How does a small protein grip a helical surface crowded with charge? This site on the bacterial ferritin-like metal-binding protein YciE mixes lysines and glutamates with serines, methionines and a leucine. A binder must compete with water for the polar groups while fitting against the nonpolar ones.

Target sequence: MKLNNLNDLFVHELKDIYNAEKQITKALPKMMKEASSSQLKKAFEMHLSETEKQIERLEQVFDILGMKASGEKCKAMEGIIKEAQDMMSENADSDVMDAALIASAQRVEHYEIAGYGTLCTYAKQLGHKEILNLLHTTLEEEKATDLKLTDLAESKINVKAEHKGAK

Starting minibinder: QPFDFETEGAKLRARYRRVVAKADPEQEAAARALREAELDFYVADGEGREELYQAVLRAYERFRERHGPNADVDRAFADVERRYRQ

Predicted starting complex, target first:
Amino acid sequence: MKLNNLNDLFVHELKDIYNAEKQITKALPKMMKEASSSQLKKAFEMHLSETEKQIERLEQVFDILGMKASGEKCKAMEGIIKEAQDMMSENADSDVMDAALIASAQRVEHYEIAGYGTLCTYAKQLGHKEILNLLHTTLEEEKATDLKLTDLAESKINVKAEHKGAK
Amino acid sequence: QPFDFETEGAKLRARYRRVVAKADPEQEAAARALREAELDFYVADGEGREELYQAVLRAYERFRERHGPNADVDRAFADVERRYRQ
Repeated sequence: MKLNNLNDLFVHELKDIYNAEKQITKALPKMMKEASSSQLKKAFEMHLSETEKQIERLEQVFDILGMKASGEKCKAMEGIIKEAQDMMSENADSDVMDAALIASAQRVEHYEIAGYGTLCTYAKQLGHKEILNLLHTTLEEEKATDLKLTDLAESKINVKAEHKGAK
Repeated sequence: QPFDFETEGAKLRARYRRVVAKADPEQEAAARALREAELDFYVADGEGREELYQAVLRAYERFRERHGPNADVDRAFADVERRYRQ
């Protein structure tokens, strides 16, 4: 596919993030099952709910553009999720696994923050005001999720994981 | 029984998606707060059960007071009550 202008690039990146969101909805239930902390399970459940709404917002974006919603396989997200799956297959203490799951989840979040941030700058430049509002809503949600995961790691989970090995 | 996120979580998500689809921002925020309280109750798996149930009840009553009855919200609360009585 030939990318001749900013709009072509914008559509290309929309398809990438759309596929990435689909991959995340399949990964989060497995991460929830693997998590032992009740607060981490809740964080993943809320994130899954938000991701489903974010997919709906992307479908609205495609509709505004007069396009059928479709994705192109996001290799970056596939890699991030594969690393999380490899980690979940390790024989690890449950508190250590919780710390590892947060690390994996934050990689997902930062990919999305970069993706939606980029899409917002393109939408703004292209004059897509309604689309920009939809994408910005998602960007703010991803930033909030990242902060919650950091707080959970620092206040509880990493502390528990450190003490498991020290005894 | 632990809360099954793949089946029971999906059901709860679907209920609240329907609530939010027709909601203004204030009602949407209230629905999210109520759903979060319900998840806290389910995830605790019995620990702090009375306090968490009361938090759900308070959020449910606030939602109904401000936004009126809603079939999906009422059904979700009925499920919490059934689990609490077990």

All structures and binding outcomes here are computed, with none measured in the lab. Every edit is to the binder, whose first two helices face the site. Each variant is made from and compared with the baseline, the best design so far.

Leu39, in helix 2, rests against target Glu45 and Met46. If I may ask, does Leu39Phe loosen the predicted hold on the target?

Prediction: Yes, the hold is reduced, and the variant finds no reliable binding position. A rigid ring may fit poorly where the smaller leucine sits.

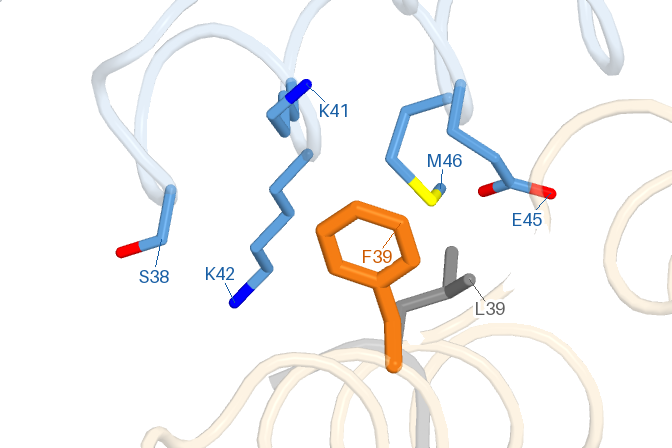
Leu39Phe near target Lys42, Glu45 and Met46, with the old side chain gray, the new one orange and target residues blue. The close-ups each come from a single predicted structure, whose polar contacts are dashed; the text follows the consensus of the predictions, so the two can differ.

Val20, in helix 1, has no steady target contact. True or false: Val20Thr and the baseline are predicted to bind about equally.

Prediction: False; the variant binds better and becomes the baseline. Thr20 hydrogen-bonds to target Lys53, with a backbone hydrogen bond as well, while binder Glu28 switches its salt bridge from that lysine to target Arg57. Threonine probably helps by adding a hydroxyl within much the same shape as valine.

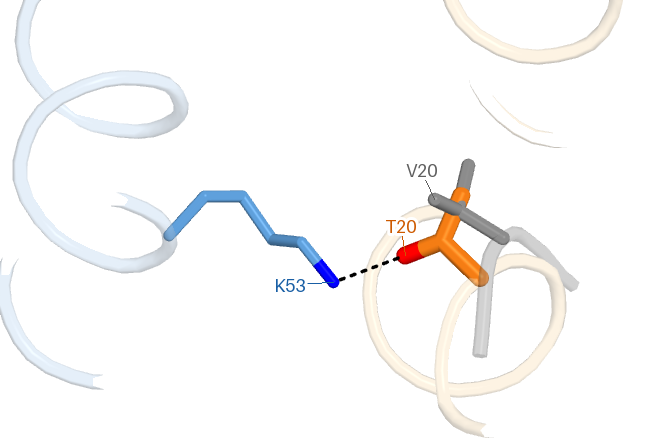
Val20Thr beside target Lys53.

Glu65, in helix 3, makes no lasting contact with the target. Does Glu65Arg give better predicted affinity than the baseline?

Prediction: Yes, better affinity, and the edit is kept. Arg65 makes no lasting contact either. Binder Arg13 even loses its salt bridge to target Glu52, and binder Tyr16 leaves target Ser49, so the contacts do not explain the gain.

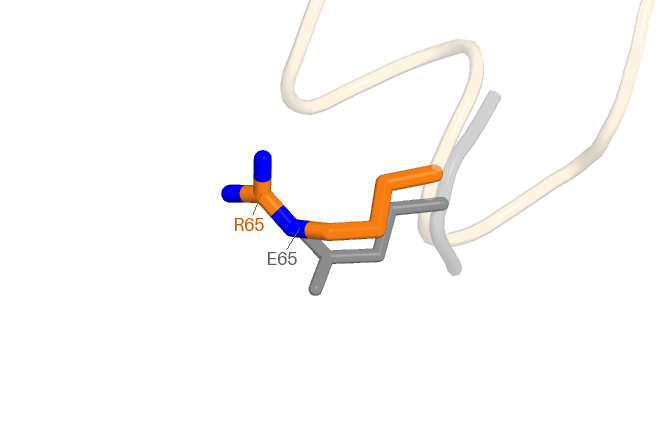
Glu65Arg, with no target residue close enough to draw.

Ala14, in helix 1, also lacks a steady target partner. Is Ala14Gly a predicted improvement over the baseline?

Prediction: No, it is a step backward. Gly14 gains no partner, and binder Thr20 loses a hydrogen bond to target Lys53. Glycine's flexibility may unsettle the helix that presents the threonine.

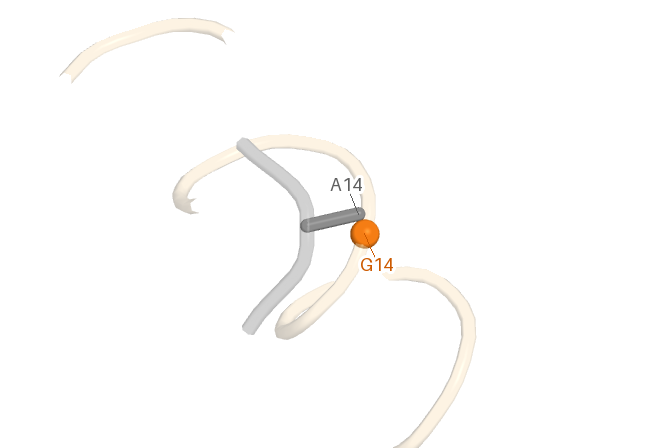
Ala14Gly, with no target residue within drawing range.

In helix 2, Arg32 touches target Met46, pairs with Glu50 and lies near the like-charged Lys148. Arg35 forms a salt bridge with target Glu45 and a hydrogen bond with Ser49. Might Arg32Ile/Arg35Ser weaken the predicted hold?

Prediction: Yes, greatly, and no dependable bound arrangement emerges. Removing two long, positive side chains probably leaves the target's glutamates short of partners, though neither edit can be blamed individually.

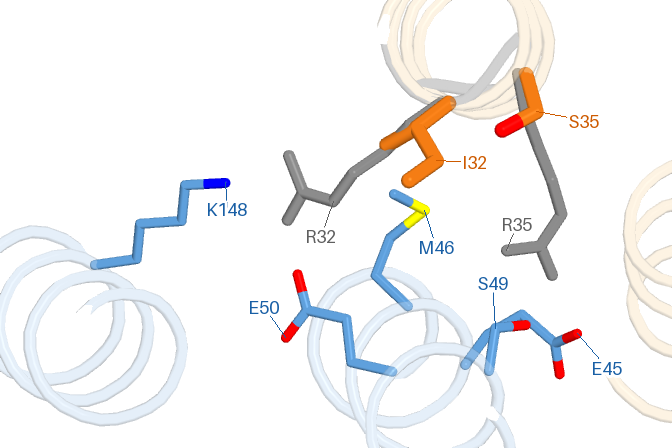
Arg32Ile/Arg35Ser laid onto the baseline's pose, near target Glu45, Met46, Ser49 and Glu50.

In helix 1, Arg17 forms a salt bridge with target Glu52, and Ala21 grazes target Lys53. Claim: Arg17Leu/Ala21Arg and the baseline have about equal predicted binding. True or false?

Prediction: False; the variant binds better, and both edits carry forward. Leu17 lies against target Glu52 and Lys53, Arg21 only brushes Lys53, and binder Tyr16 settles onto target Ser49 and Lys53. Covering the carbon stems of charged residues may be worth more here than an exposed salt bridge, but the two edits are not separated.

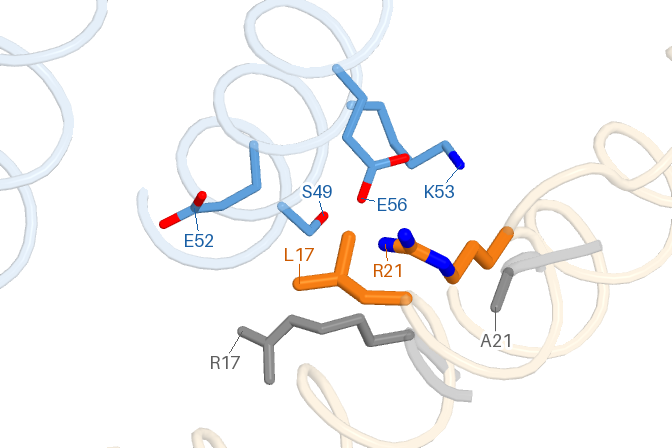
Arg17Leu/Ala21Arg near target Glu52, Lys53 and Glu56.

Arg13, in helix 1, lies along target Glu45, Leu48 and Ser49 and pairs with the glutamate's charge. Val43, in helix 2, touches target Ser38 and Lys42. Does Arg13Ser/Val43Tyr raise the predicted affinity?

Prediction: No, affinity is far poorer, and the binder cannot be placed with confidence. Serine lacks arginine's reach and charge, and tyrosine may crowd the valine's spot. Either or both could be responsible.

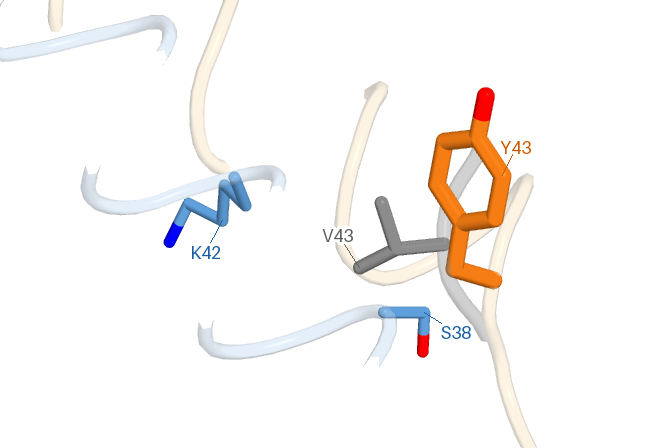
Val43Tyr laid onto the baseline's pose, near target Ser38 and Lys42.

Phe5, in helix 1, nestles among target Met32, Lys41, Lys42 and Glu45, while Arg35 still bonds to target Glu45 and Ser49. Is Phe5Ser/Arg35Phe expected to improve on the baseline?

Prediction: No, it is a setback. Ser5 touches target Met32 and hydrogen-bonds to Glu45, while Phe35 lies on target Met46 and Ser49 without arginine's polar bonds. Binder Tyr16 and Thr20 also lose contacts with target Lys53. Reduced packing at position 5 and lost bonds at 35 are both plausible causes.

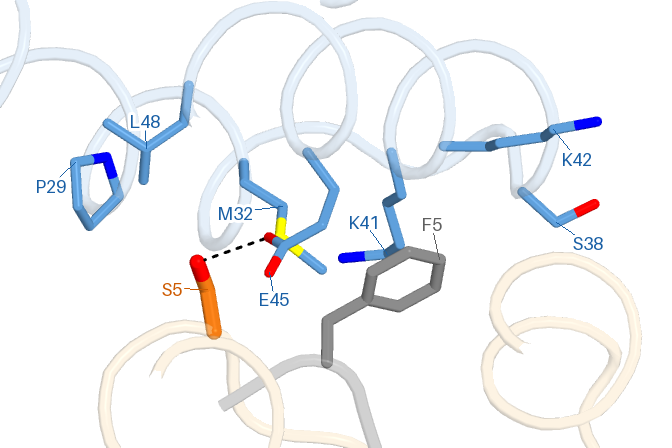
Phe5Ser near target Met32, Lys41, Lys42 and Glu45.

Asp40, in helix 2, forms a salt bridge with target Lys42, and Val43 leans on that lysine and target Ser38. May I ask whether Asp40Ser/Val43Ala reduces the predicted hold?

Prediction: Yes, the hold is reduced. Ser40 hydrogen-bonds to target Lys42, and Ala43 touches target Ser38, Gln39 and Lys42. Binder Glu36 and Glu6 lose their salt bridges to target Lys42 and Lys33, respectively. Poorer charge pairing may be the cost, although the smaller residue at 43 could contribute.

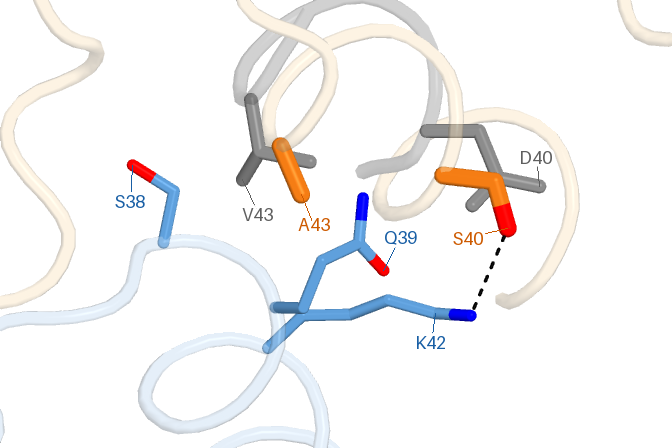
Asp40Ser/Val43Ala near target Ser38, Gln39 and Lys42.

Phe5 has its ring against target Met32, Lys41, Lys42 and Glu45. True or false: Phe5Tyr leaves predicted binding about the same.

Prediction: False; the variant binds worse. Tyr5 keeps those neighbors and adds a hydrogen bond to the backbone of target Lys42, while binder Val43 loses touch with that lysine. The new bond may not repay the cost of accommodating a hydroxyl and stripping away its water.

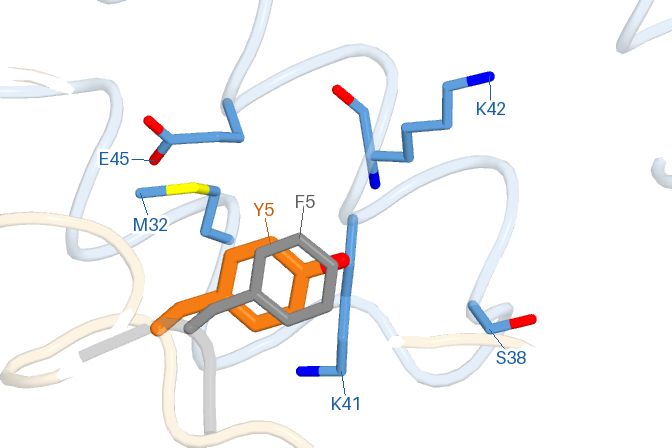
Phe5Tyr among target Met32, Lys41, Lys42 and Glu45.

Glu36, in helix 2, forms salt bridges with target Lys42 and Lys148 and rests on Met46. Does Glu36Ser offer better predicted affinity?

Prediction: No, much poorer affinity, with no trustworthy bound position. Serine gives up the charge, but it is also a weak helix former and a poor partner for methionine, so the salt bridges need not be the explanation.

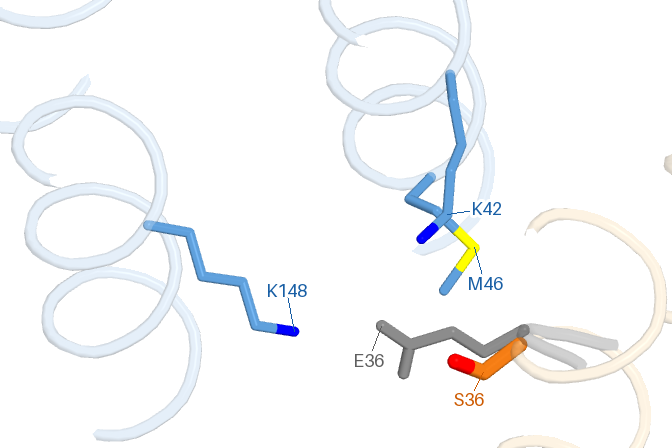
Glu36Ser laid onto the baseline's pose, near target Lys42, Met46 and Lys148.

Arg35 pairs with target Glu45 and hydrogen-bonds to Ser49. Is Arg35Tyr a predicted improvement?

Prediction: Yes, an improvement, and it becomes the baseline. Tyr35 spreads over target Glu45, Met46 and Ser49 and hydrogen-bonds to both the side chain and backbone of Glu45. Binder Glu28 loses its salt bridge to target Arg57. Tyrosine probably suits this mixed patch by combining a broad ring with a polar group, which the earlier phenylalanine lacks.

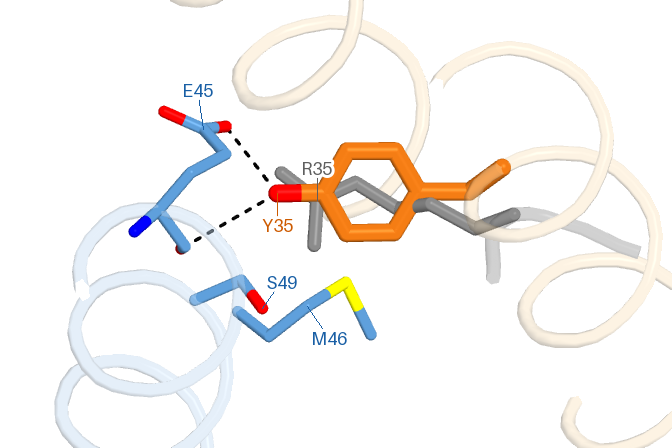
Arg35Tyr against target Glu45, Met46 and Ser49.

Tyr53, in the binder's helix 3, has no steady target contact. Would Tyr53Phe lessen the predicted hold?

Prediction: No, the hold is essentially unaffected, and the baseline stays. Phe53 also remains off the interface, so the hydroxyl seems to matter little.

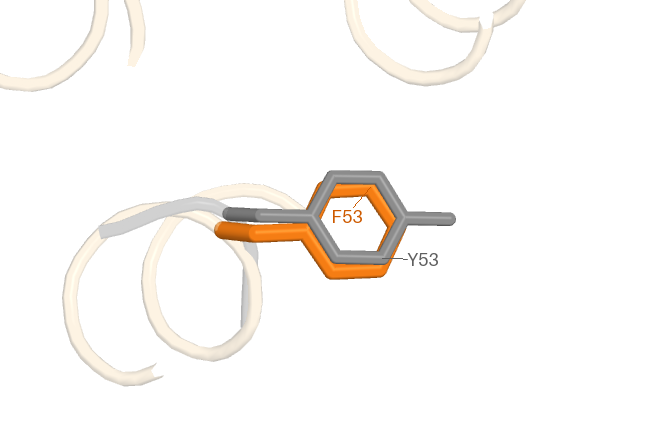
Tyr53Phe, with no target residue near enough to show.

Glu36 now pairs with target Lys42 and touches Met46. Claim: Glu36Ala and the baseline are predicted to bind about equally. True or false?

Prediction: True, about equally, so Glu36 stays. Ala36 still touches target Met46, and binder Arg32 gains hydrogen bonds to target Ser49 and the Met46 backbone. The charge at 36 thus appears dispensable here. Alanine may preserve the helix and packing better than serine, though the baseline has also gained Tyr35 since that variant.

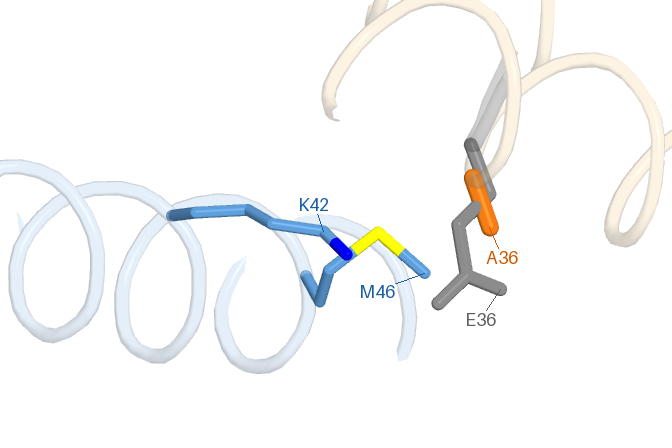
Glu36Ala near target Lys42 and Met46.

Gly9, in helix 1, only skims target Glu45. Does Gly9Ala bring better predicted affinity?

Prediction: No, about equal affinity, and the edit is not kept. Ala9 presses on target Glu45, but binder Phe5 loses contact with that residue and target Lys42. Binder Glu6 and Glu28 gain salt bridges as Thr20 loses its backbone hydrogen bond. Gains and losses appear to cancel.

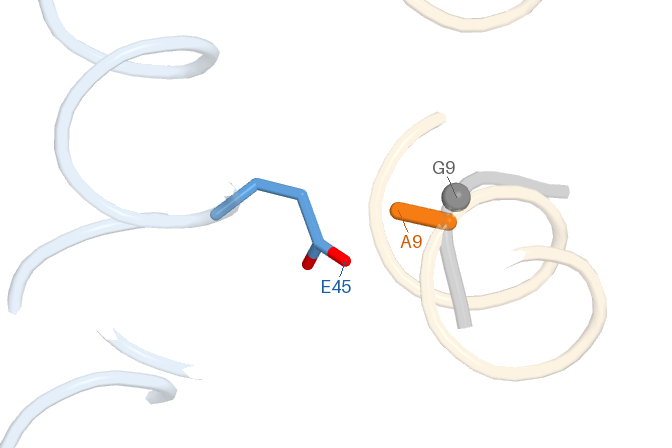
Gly9Ala beside target Glu45.

Leu39 sits among target Lys42, Glu45 and Met46. Is Leu39Lys predicted to improve on the baseline?

Prediction: No, it is a large step backward, and no convincing complex forms. Although lysine could pair with target Glu45, it would likely put a charge in a sheltered spot beside target Lys42 and sacrifice leucine's compact fit.

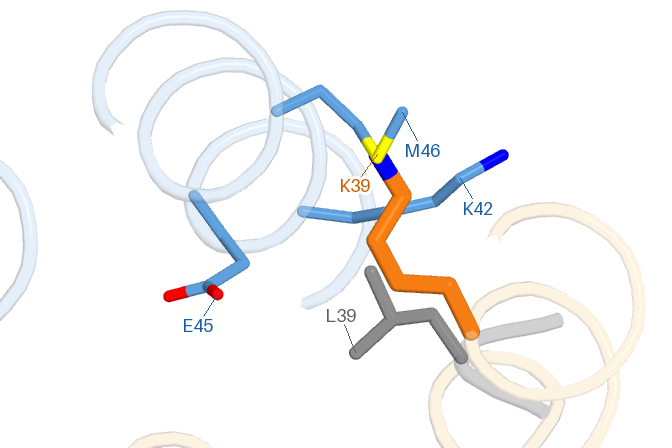
Leu39Lys laid onto the baseline's pose, near target Lys42, Glu45 and Met46.

Glu6, in helix 1, lies against target Lys33. If you don't mind the question, does Glu6Asp reduce the predicted hold?

Prediction: No, the hold is about the same, and the baseline stands. Asp6 keeps that contact, suggesting that either acid's length will serve.

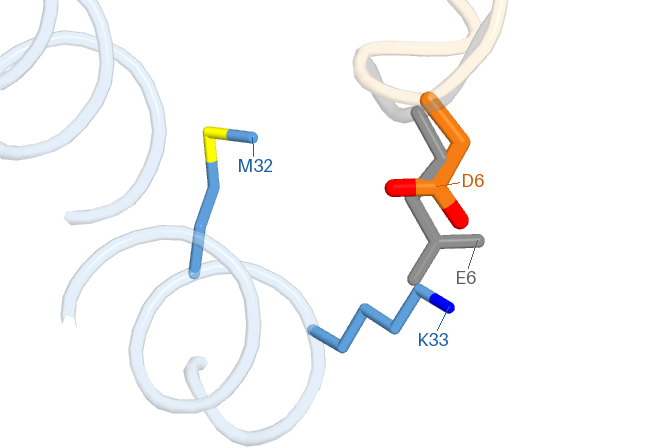
Glu6Asp near target Met32 and Lys33.

Leu17 covers target Glu52 and Lys53, and Leu39 contacts target Lys42, Glu45 and Met46. True or false: Leu17Lys/Leu39Tyr matches the baseline in predicted binding.

Prediction: False; the variant binds far worse. Lys17 hardly reaches target Glu52. Tyr39 keeps leucine's neighbors, but binder Phe5 loses contact with target Lys42, and binder Tyr35 loses its hydrogen bond to the backbone of target Glu45. Lost packing at 17 and crowding at 39 may both contribute.

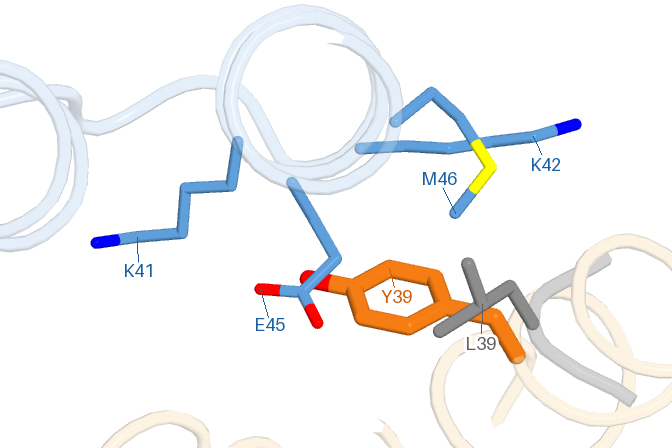
Leu39Tyr near target Lys41, Lys42, Glu45 and Met46.

The best design overall carries Arg17Leu/Val20Thr/Ala21Arg/Arg35Tyr/Glu65Arg. It is predicted to bind far better than the starting design, with a confidently modelled interface.

Final minibinder: QPFDFETEGAKLRARYLRVTRKADPEQEAAARALYEAELDFYVADGEGREELYQAVLRAYERFRRRHGPNADVDRAFADVERRYRQ

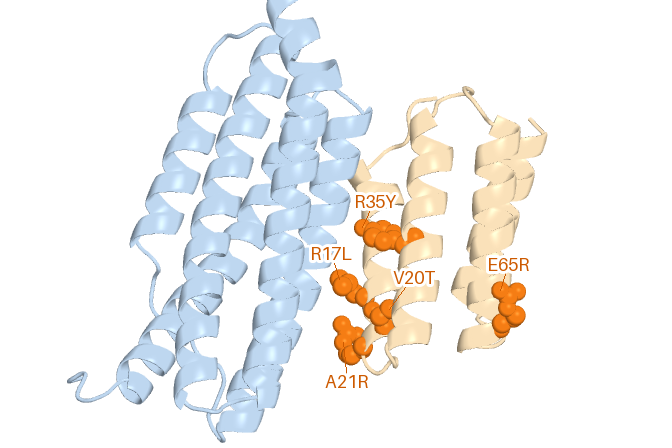
The final complex, with the target pale blue, the binder pale orange and side chains that differ from the start as orange spheres.

For this target, the predictions favor close packing along its charged side chains, supported by well-placed polar bonds. Around target Lys42, Glu45 and Met46, they favor phenylalanine at binder position 5, leucine at 39 and a hydrogen-bonding tyrosine at 35. Toward target Glu52 and Lys53, they favor threonine's hydroxyl at 20 and probably a nonpolar leucine at 17.

The binder's Arg13, Arg32 and Asp40 pair with target Glu45, Glu50 and Lys42, respectively. They and binder Val43 look worth keeping, although each is changed only alongside another edit. Position 36 accepts glutamate or alanine, position 6 accepts either acid, and Arg65 is favored for reasons the contacts do not reveal.

The predictions disfavor rings or lysine at binder position 39, tyrosine at 5, glycine at 14 and serine at 36. An added hydrogen bond or salt bridge seems to help only when the surrounding fit survives.